Side-chain replacements in a minibinder against an MTTase N-terminal domain

Target sequence: KTYHIKTFGCQSNLRDTEVMMGMLELIGYEYNEDVNTSDLVLLNTCAVREHAESKVFADIGILDRIKKSNPNFIFGVCGCMAQEEAVVNRILKSNFNVDFIFGTHNVHRILNLLEQVIF

Starting binder sequence: PNYIVTFEDIEREGRPLILVIVAAPERGLLQVGYVNRESPQARGFAIIVFYLFLALVRKREEEQNQ

Modelled complex:
């Protein structure tokens, strides 16, 4: 199995990418520079720059088209934008088949998330 | 370090998802993810997402301890 990570923005995201690469390789994935032939693609996003959201959604559209032609292709979104509820809602309301979304949140927000989801 | 780990079937915006949470409350760190439950590989991806979360939480804990 192969993977690719596209990293947007800052040095903090580059370090997170290195950590994720290490874990994926530990569990048997091999890095692939060609997005079109990868089994797994991650977008490691950053919300700091203007127009960052537009760039990320353009890439989501490209990955979704690849997924439609390859049923074994999976892709996910992580990073700063993935922790914004408005961005998560926009992805989930879209017709794009994003396989997973994850991000870092402040611990005090966990109670609000659990209340909305579980009870 | 103490971690809180949750896997929960949910629905959000009409999409069936697995909610994955890994938290280190003592450090104020929380990773939250949503995995498409309709994917035939969904459970494998939830495990992968969990391991990615654990690695990222541990990395940030190391940075805070410096």
């Amino acid at each position: 199995k192969t993977y690719h990570i596209k990293t947007f923005g800052c040095q903090s995201n580059l370090r997170d990418t290195e950590v994720m690469m290490g874990m994926l390789e530990l569990i048997g994935y091999e890095y692939n520079e060609d997005v079109n032939t990868s089994d797994l693609v991650l977008l490691n996003t950053c919300a700091v720059r203007e127009h960052a959201e537009s760039k990320v959604f353009a890439d989501i559209g490209i990955l979704d088209r690849i997924k439609k032609s390859n049923p074994n292709f999976i892709f996910g979104v992580c990073g700063c934008m993935a922790q914004e509820e408005a961005v998560v809602n926009r992805i989930l309301k879209s017709n794009f088949n994003v396989d997973f979304i994850f991000g870092t949140h402040n611990v005090h927000r966990i109670l609000n998330l659990l209340e909305q989801v579980i009870f | 370090p103490n971690y809180i780990v949750t896997f929960e079937d949910i629905e959000r915006e009409g999409r069936p998802l697995i909610l994955v949470i890994v938290a280190a409350p003592e450090r104020g760190l929380l990773q939250v993810g949503y995995v498409n439950r309709e994917s035939p590989q969904a459970r494998g991806f939830a495990i992968i997402v969990f391991y990615l979360f654990l690695a990222l939480v541990r990395k940030r804990e190391e940075e805070q301890n410096q």

The target is the MTTase N-terminal domain of tRNA-2-methylthio-N(6)-dimethylallyladenosine synthase from Malacoplasma penetrans. The 66-residue binder lays its helix across a largely hydrophobic surface that includes target M20, M23, I74, F100 and F102. Its third strand pairs with the target backbone from D99 to H105, and its first two strands meet the region around target L92.

All structures and binding outcomes here are computed predictions, not measurements. Each mutant carries replacements in the binder and is compared with its parent, the best design so far.

How is the favourability of binding affected by R to Y at position 12, E to D at position 13 and A to L at position 24? Prediction: it goes down sharply, and the parent stays. In the parent, first-strand R12 forms a salt bridge with target E85 and a hydrogen bond with target N89, loop residue E13 rests against target L92 and K93, and A24 has no lasting contact. The mutant cannot be placed reliably, and no single replacement can be blamed.

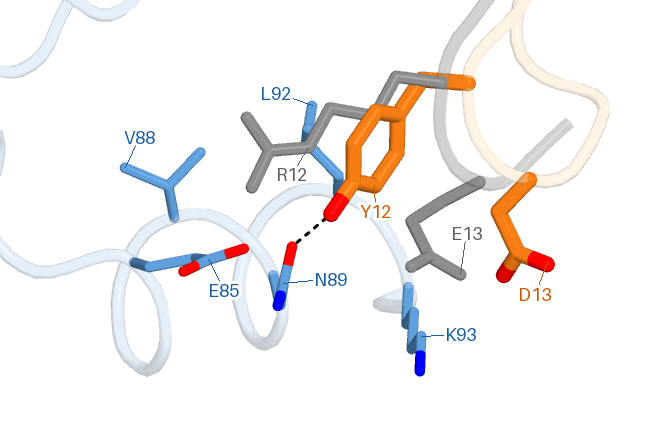
R to Y at position 12 and E to D at position 13 near target E85, N89 and L92, with old side chains gray, new ones orange and target residues blue. Here and below, any dashes link polar atoms that lie close in one sampled model; the text counts only contacts that most of the models share.

Would E to S at position 13 with N to H at position 36 be considered affinity-maturing? Prediction: no, affinity erodes severely, and the pair is dropped. The parent's N36, on the third strand, lies against target D99 and pairs with its backbone. A bulkier ring may fit poorly there, or serine may lose the contacts of binder E13, but there is no dependable model of the complex to show which.

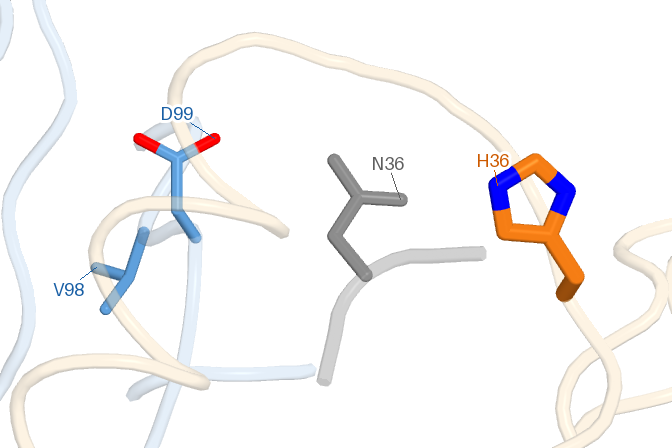
N to H at position 36 near target V98 and D99, with the mutant laid onto the parent's pose.

Good or bad for binding: P to W at position 25? Prediction: neither, so proline stays. This loop residue only grazes target V107, whereas tryptophan lies against target V107 and I110. Extra hydrophobic contact here seems to add little.

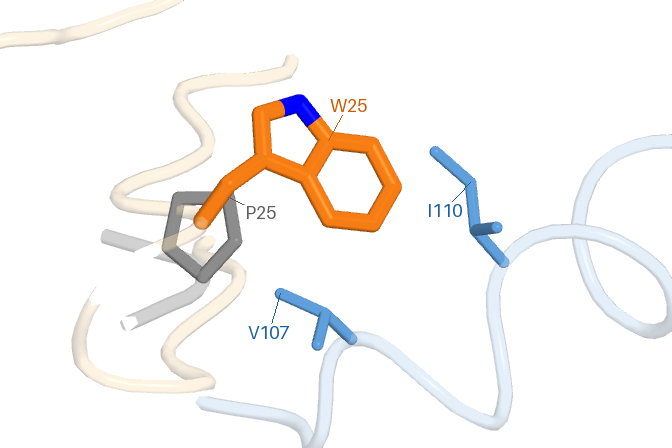
P to W at position 25 beside target V107 and I110.

Do V to I at position 32, I to L at position 48 and L to Y at position 52 affect binding? Prediction: they don't appear to, and none is kept. Binder I32 retains the backbone bond to target G103 but loses target L113. On the helix, L48 trades target Y29 for M23, and Y52 trades target L24 for V19. The new side chains cover much the same hydrophobic surface, which may explain the tie.

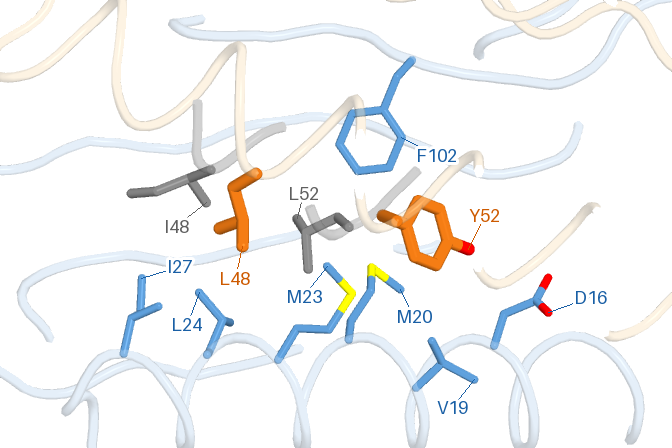
L to Y at position 52 and I to L at position 48 near target M20, M23, I27 and F102.

Would G to Y at position 33 with Q to T at position 41 hurt the binder's grip? Prediction: yes, binding weakens, so the parent stands. Tyrosine on the third strand presses on target F102, which glycine only brushes, while loop position 41 makes glancing contact before and after. Binder L52 loses target F102 and binder V49 loses target F100, so the new ring may crowd the helix, though its effect is not isolated.

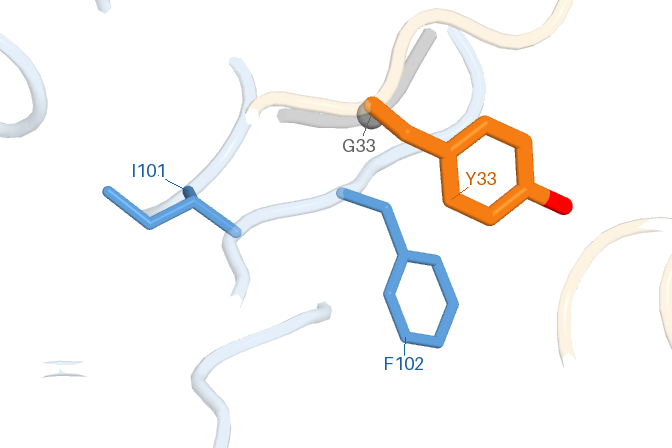
G to Y at position 33 beside target I101 and F102.

What happens to the favourability of binding with R to L at position 12 and V to L at position 32? Prediction: it falls steeply, and both are discarded. Leucine cannot reproduce the salt bridge from binder R12 to target E85, and it favors strands less than the valine that pairs with target G103. Either could matter, but the mutant's placement is too uncertain to tell.

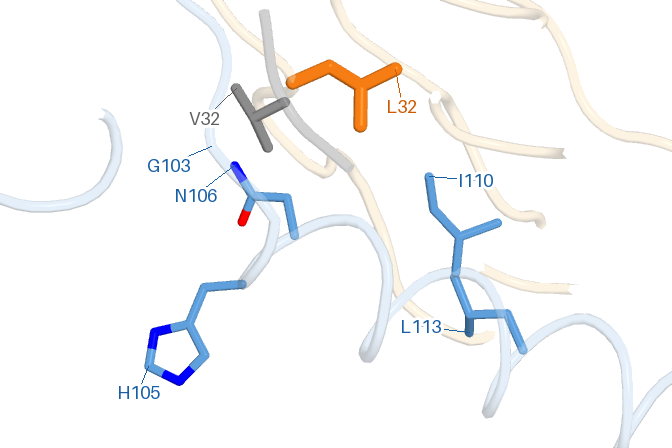
V to L at position 32 near target G103, H105 and L113.

Would L to M at position 56 count as affinity-maturing? Prediction: no, affinity stays flat, and leucine remains. From the helix, leucine touches target D16, V19 and M20, while methionine touches target M20 and F102. One flexible hydrophobic side chain apparently stands in for another.

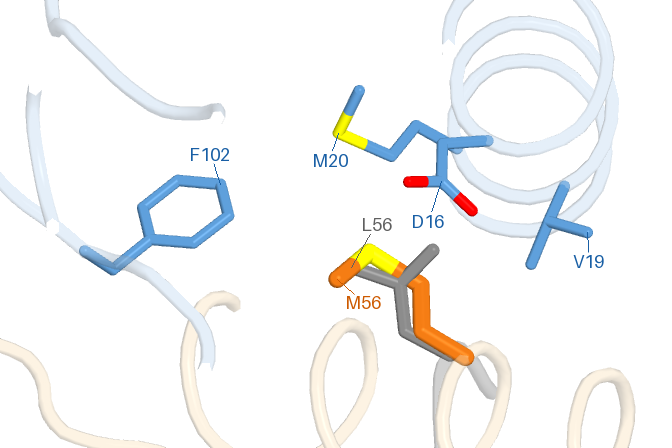
L to M at position 56 among target D16, V19, M20 and F102.

Good or bad for binding: G to E at position 44 with I to R at position 47? Prediction: good, and this mutant becomes the parent. Neither helix position holds a steady target contact before or after, so direct contacts do not explain the gain. Removing a glycine and placing opposite charges about a turn apart may stabilize the helix.

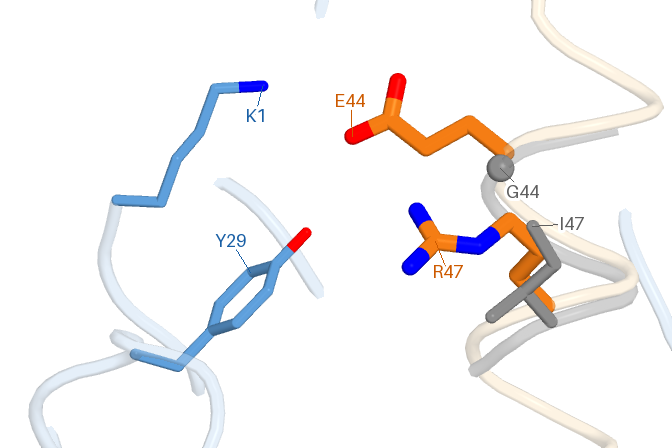
G to E at position 44 and I to R at position 47, with target K1 and Y29.

Does L to D at position 56 affect how the binder binds? Prediction: it seems to, as binding weakens, and leucine is retained. Of leucine's target partners D16, V19 and M20, aspartate keeps only V19. Since methionine is tolerated, the likely cost is lost hydrophobic bulk, together with a negative charge near target D16.

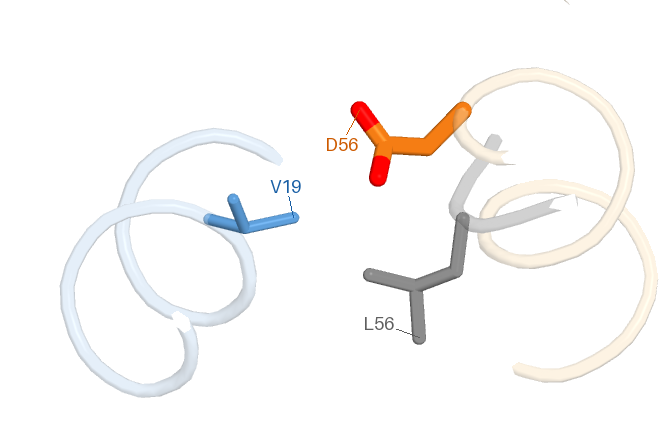
L to D at position 56 beside target V19, with the parent laid onto the mutant's pose.

Would V to P at position 32 loosen the binder's grip? Prediction: yes, greatly, so valine stays. Valine pairs with the backbone of target G103 and leans on target H105, and proline does neither. The binder shifts, and its L30 loses a backbone bond to target H105. Proline has no amide hydrogen and restricts the backbone, so it probably distorts the third strand.

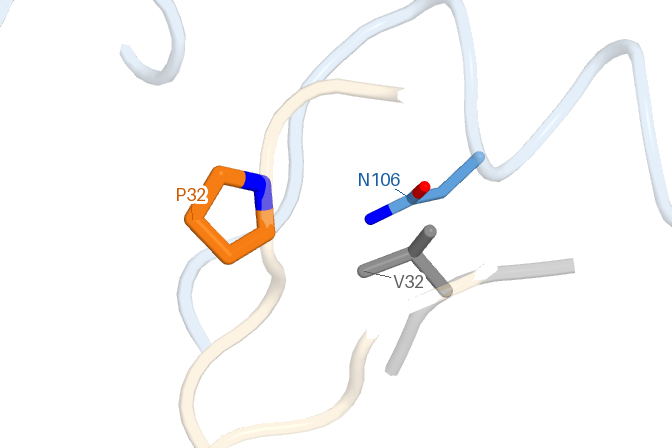
V to P at position 32 near target N106, with the parent laid onto the mutant's pose.

How is the favourability of binding affected by R to S at position 27, L to R at position 30 and K to L at position 59? Prediction: it goes up, and all three pass into the new parent. Loop position 27 has no stable contact either way. Binder R30 gives up leucine's backbone bond to target H105 and its packing nearby, and binder V32 loses its bond to target G103. On the helix, L59 touches target R15 as well as V19. Removing a positive charge near that arginine may outweigh the losses, but this replacement is not tested alone.

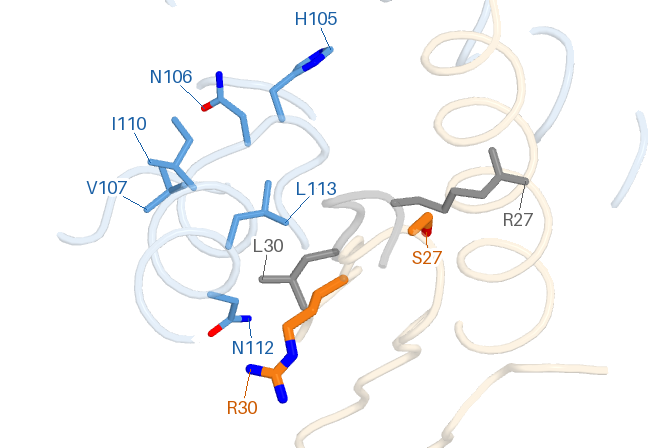
L to R at position 30 and R to S at position 27, with target H105, N106, V107 and I110.

Would Y to V at position 51 be considered affinity-maturing? Prediction: no, affinity holds level, and tyrosine stays. Both side chains reach from the helix to target M23 and I27, suggesting that this patch does not require an aromatic ring.

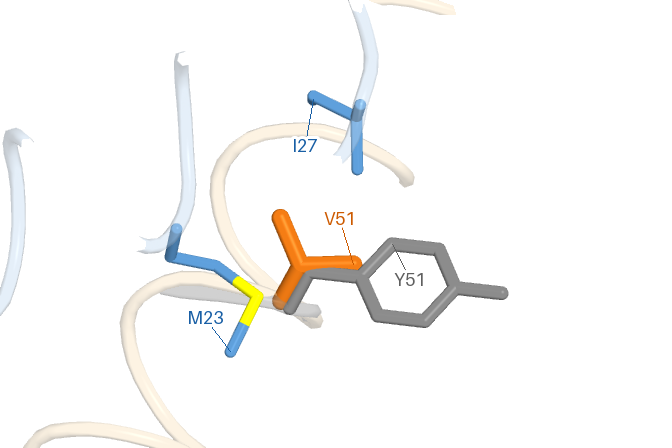
Y to V at position 51 beside target M23 and I27.

Good or bad for binding: F to S at position 45? Prediction: very good, and this mutant takes over as parent. Phenylalanine on the helix sits against target I74, whereas serine only skims target I74, D99 and F100. In the neighboring binder loop, S39 gains a hydrogen bond to target D99, and Q41 gains one to target N72. The ring may act as a wedge, and removing it could let the loop settle onto the target.

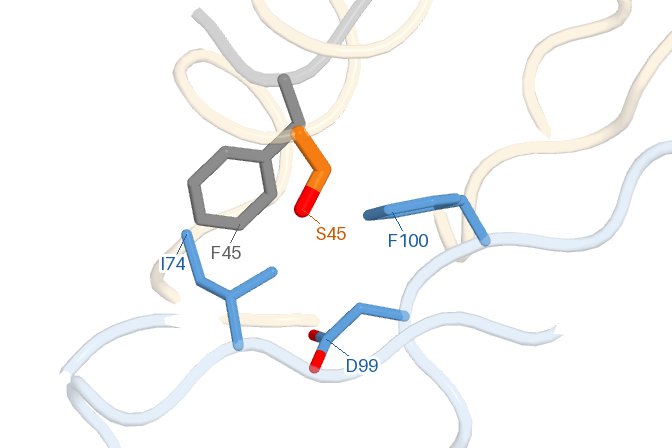
F to S at position 45 near target I74, D99 and F100.

Do R to I at position 12 and F to L at position 53 affect binding? Prediction: apparently not, and neither is kept. Binder I12 loses arginine's polar links to target E85 and N89 but touches target L92 and L113, while helix residue L53 still meets target F102. The salt bridge thus seems dispensable in this setting, so its loss alone may not explain the earlier mutants involving position 12.

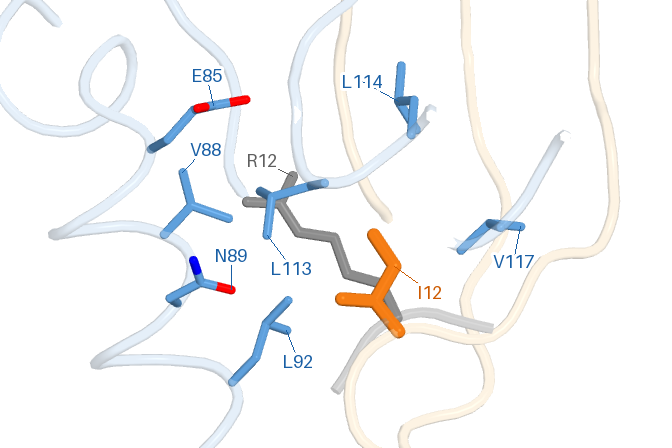
R to I at position 12 near target E85, N89, L92 and L113.

Would S to Y at position 45 hurt the binder's grip? Prediction: yes, it weakens binding, and serine stays. Tyrosine makes fuller contact with target I74 and F100, but the loop's hydrogen bonds to target D99 and N72 disappear. Both aromatic residues fare worse than serine here, which supports the wedge explanation.

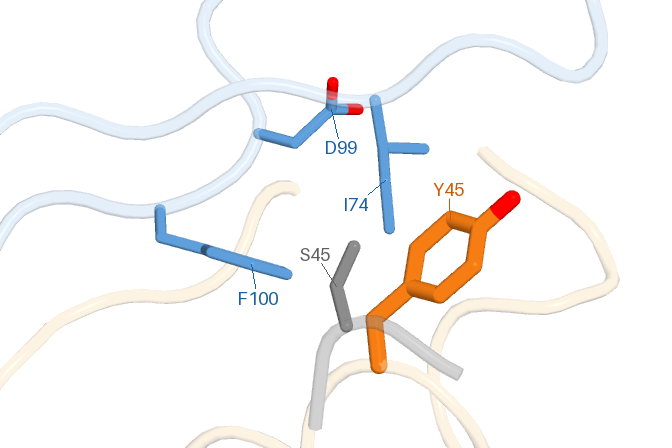
S to Y at position 45 near target I74, D99 and F100.

How does the favourability of binding respond to S to R at position 27? Prediction: it is essentially unaffected, so the parent stands. Neither loop residue engages the target steadily. This reversal suggests that the earlier gain from the triple replacement comes from position 30, position 59 or both.

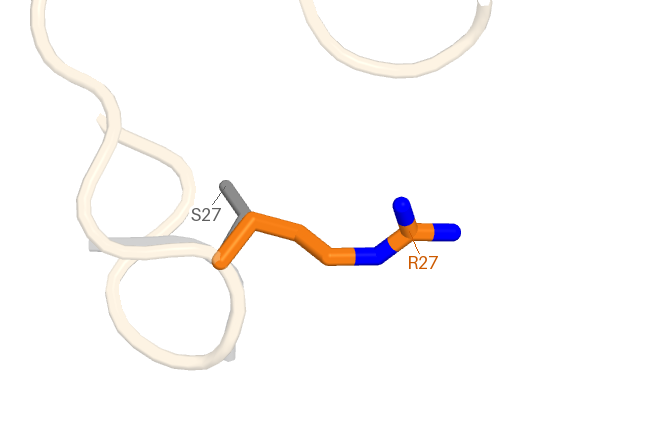
S to R at position 27, with no target residue near enough to draw.

Would R to A at position 30, Q to N at position 41 and F to Q at position 53 mature affinity? Prediction: no, it stays flat, and none is adopted. Binder A30 picks up target I110, and binder N41 hydrogen-bonds to the backbone of target P71 and F73 instead of to N72. Binder Q53 still touches target F102. Gains and losses may simply balance.

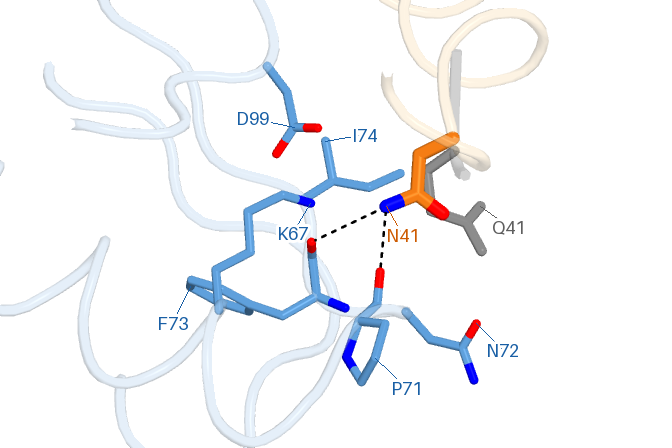
Q to N at position 41 near target P71, N72, F73 and I74.

The best design overall is the parent formed by F to S at position 45, which also inherits S27, R30, E44, R47 and L59. It is predicted to bind far better than the start, with a confidently modelled interface.

Final binder sequence: PNYIVTFEDIEREGRPLILVIVAAPESGLRQVGYVNRESPQARESARIVFYLFLALVRLREEEQNQ

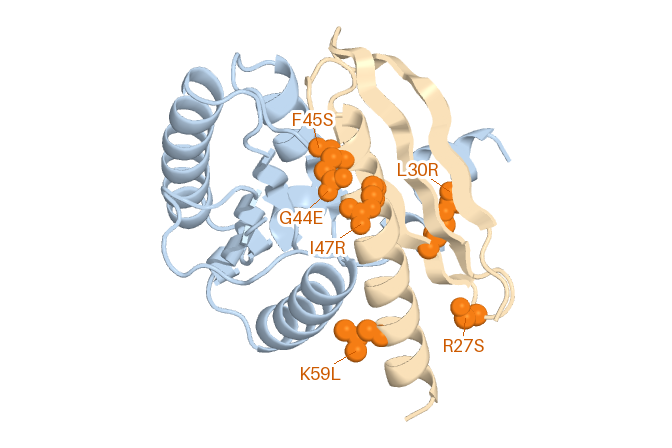
The final complex, with the target pale blue, the binder pale orange and side chains that differ from the start as orange spheres.

The predictions favor a hydrophobic helix face, with binder I48, V49, L52 and L56 covering target M20, M23, F100 and F102. Binder positions 51 and 53 do not appear to need aromatic rings. Near the helix end, the favored design sets uncharged L59 against target R15 and pairs R60 with target D16. Near its start, E44 and R47 may steady the helix, and in the final model they hydrogen-bond to target Y29 and the backbone of target I27.

They also favor a small side chain such as serine at binder position 45, with polar S39 and Q41 reaching target D99 and N72. Binder Y34 and N36 supply backbone pairing with target I101 and D99, while binder positions 12, 13, 15 and 17 gather around target L92. The choices to avoid are an aromatic ring at binder position 45, aspartate at 56 and proline at 32. Replacements at 13, 33 and 36 deserve caution, although the evidence against them comes only from combined mutants.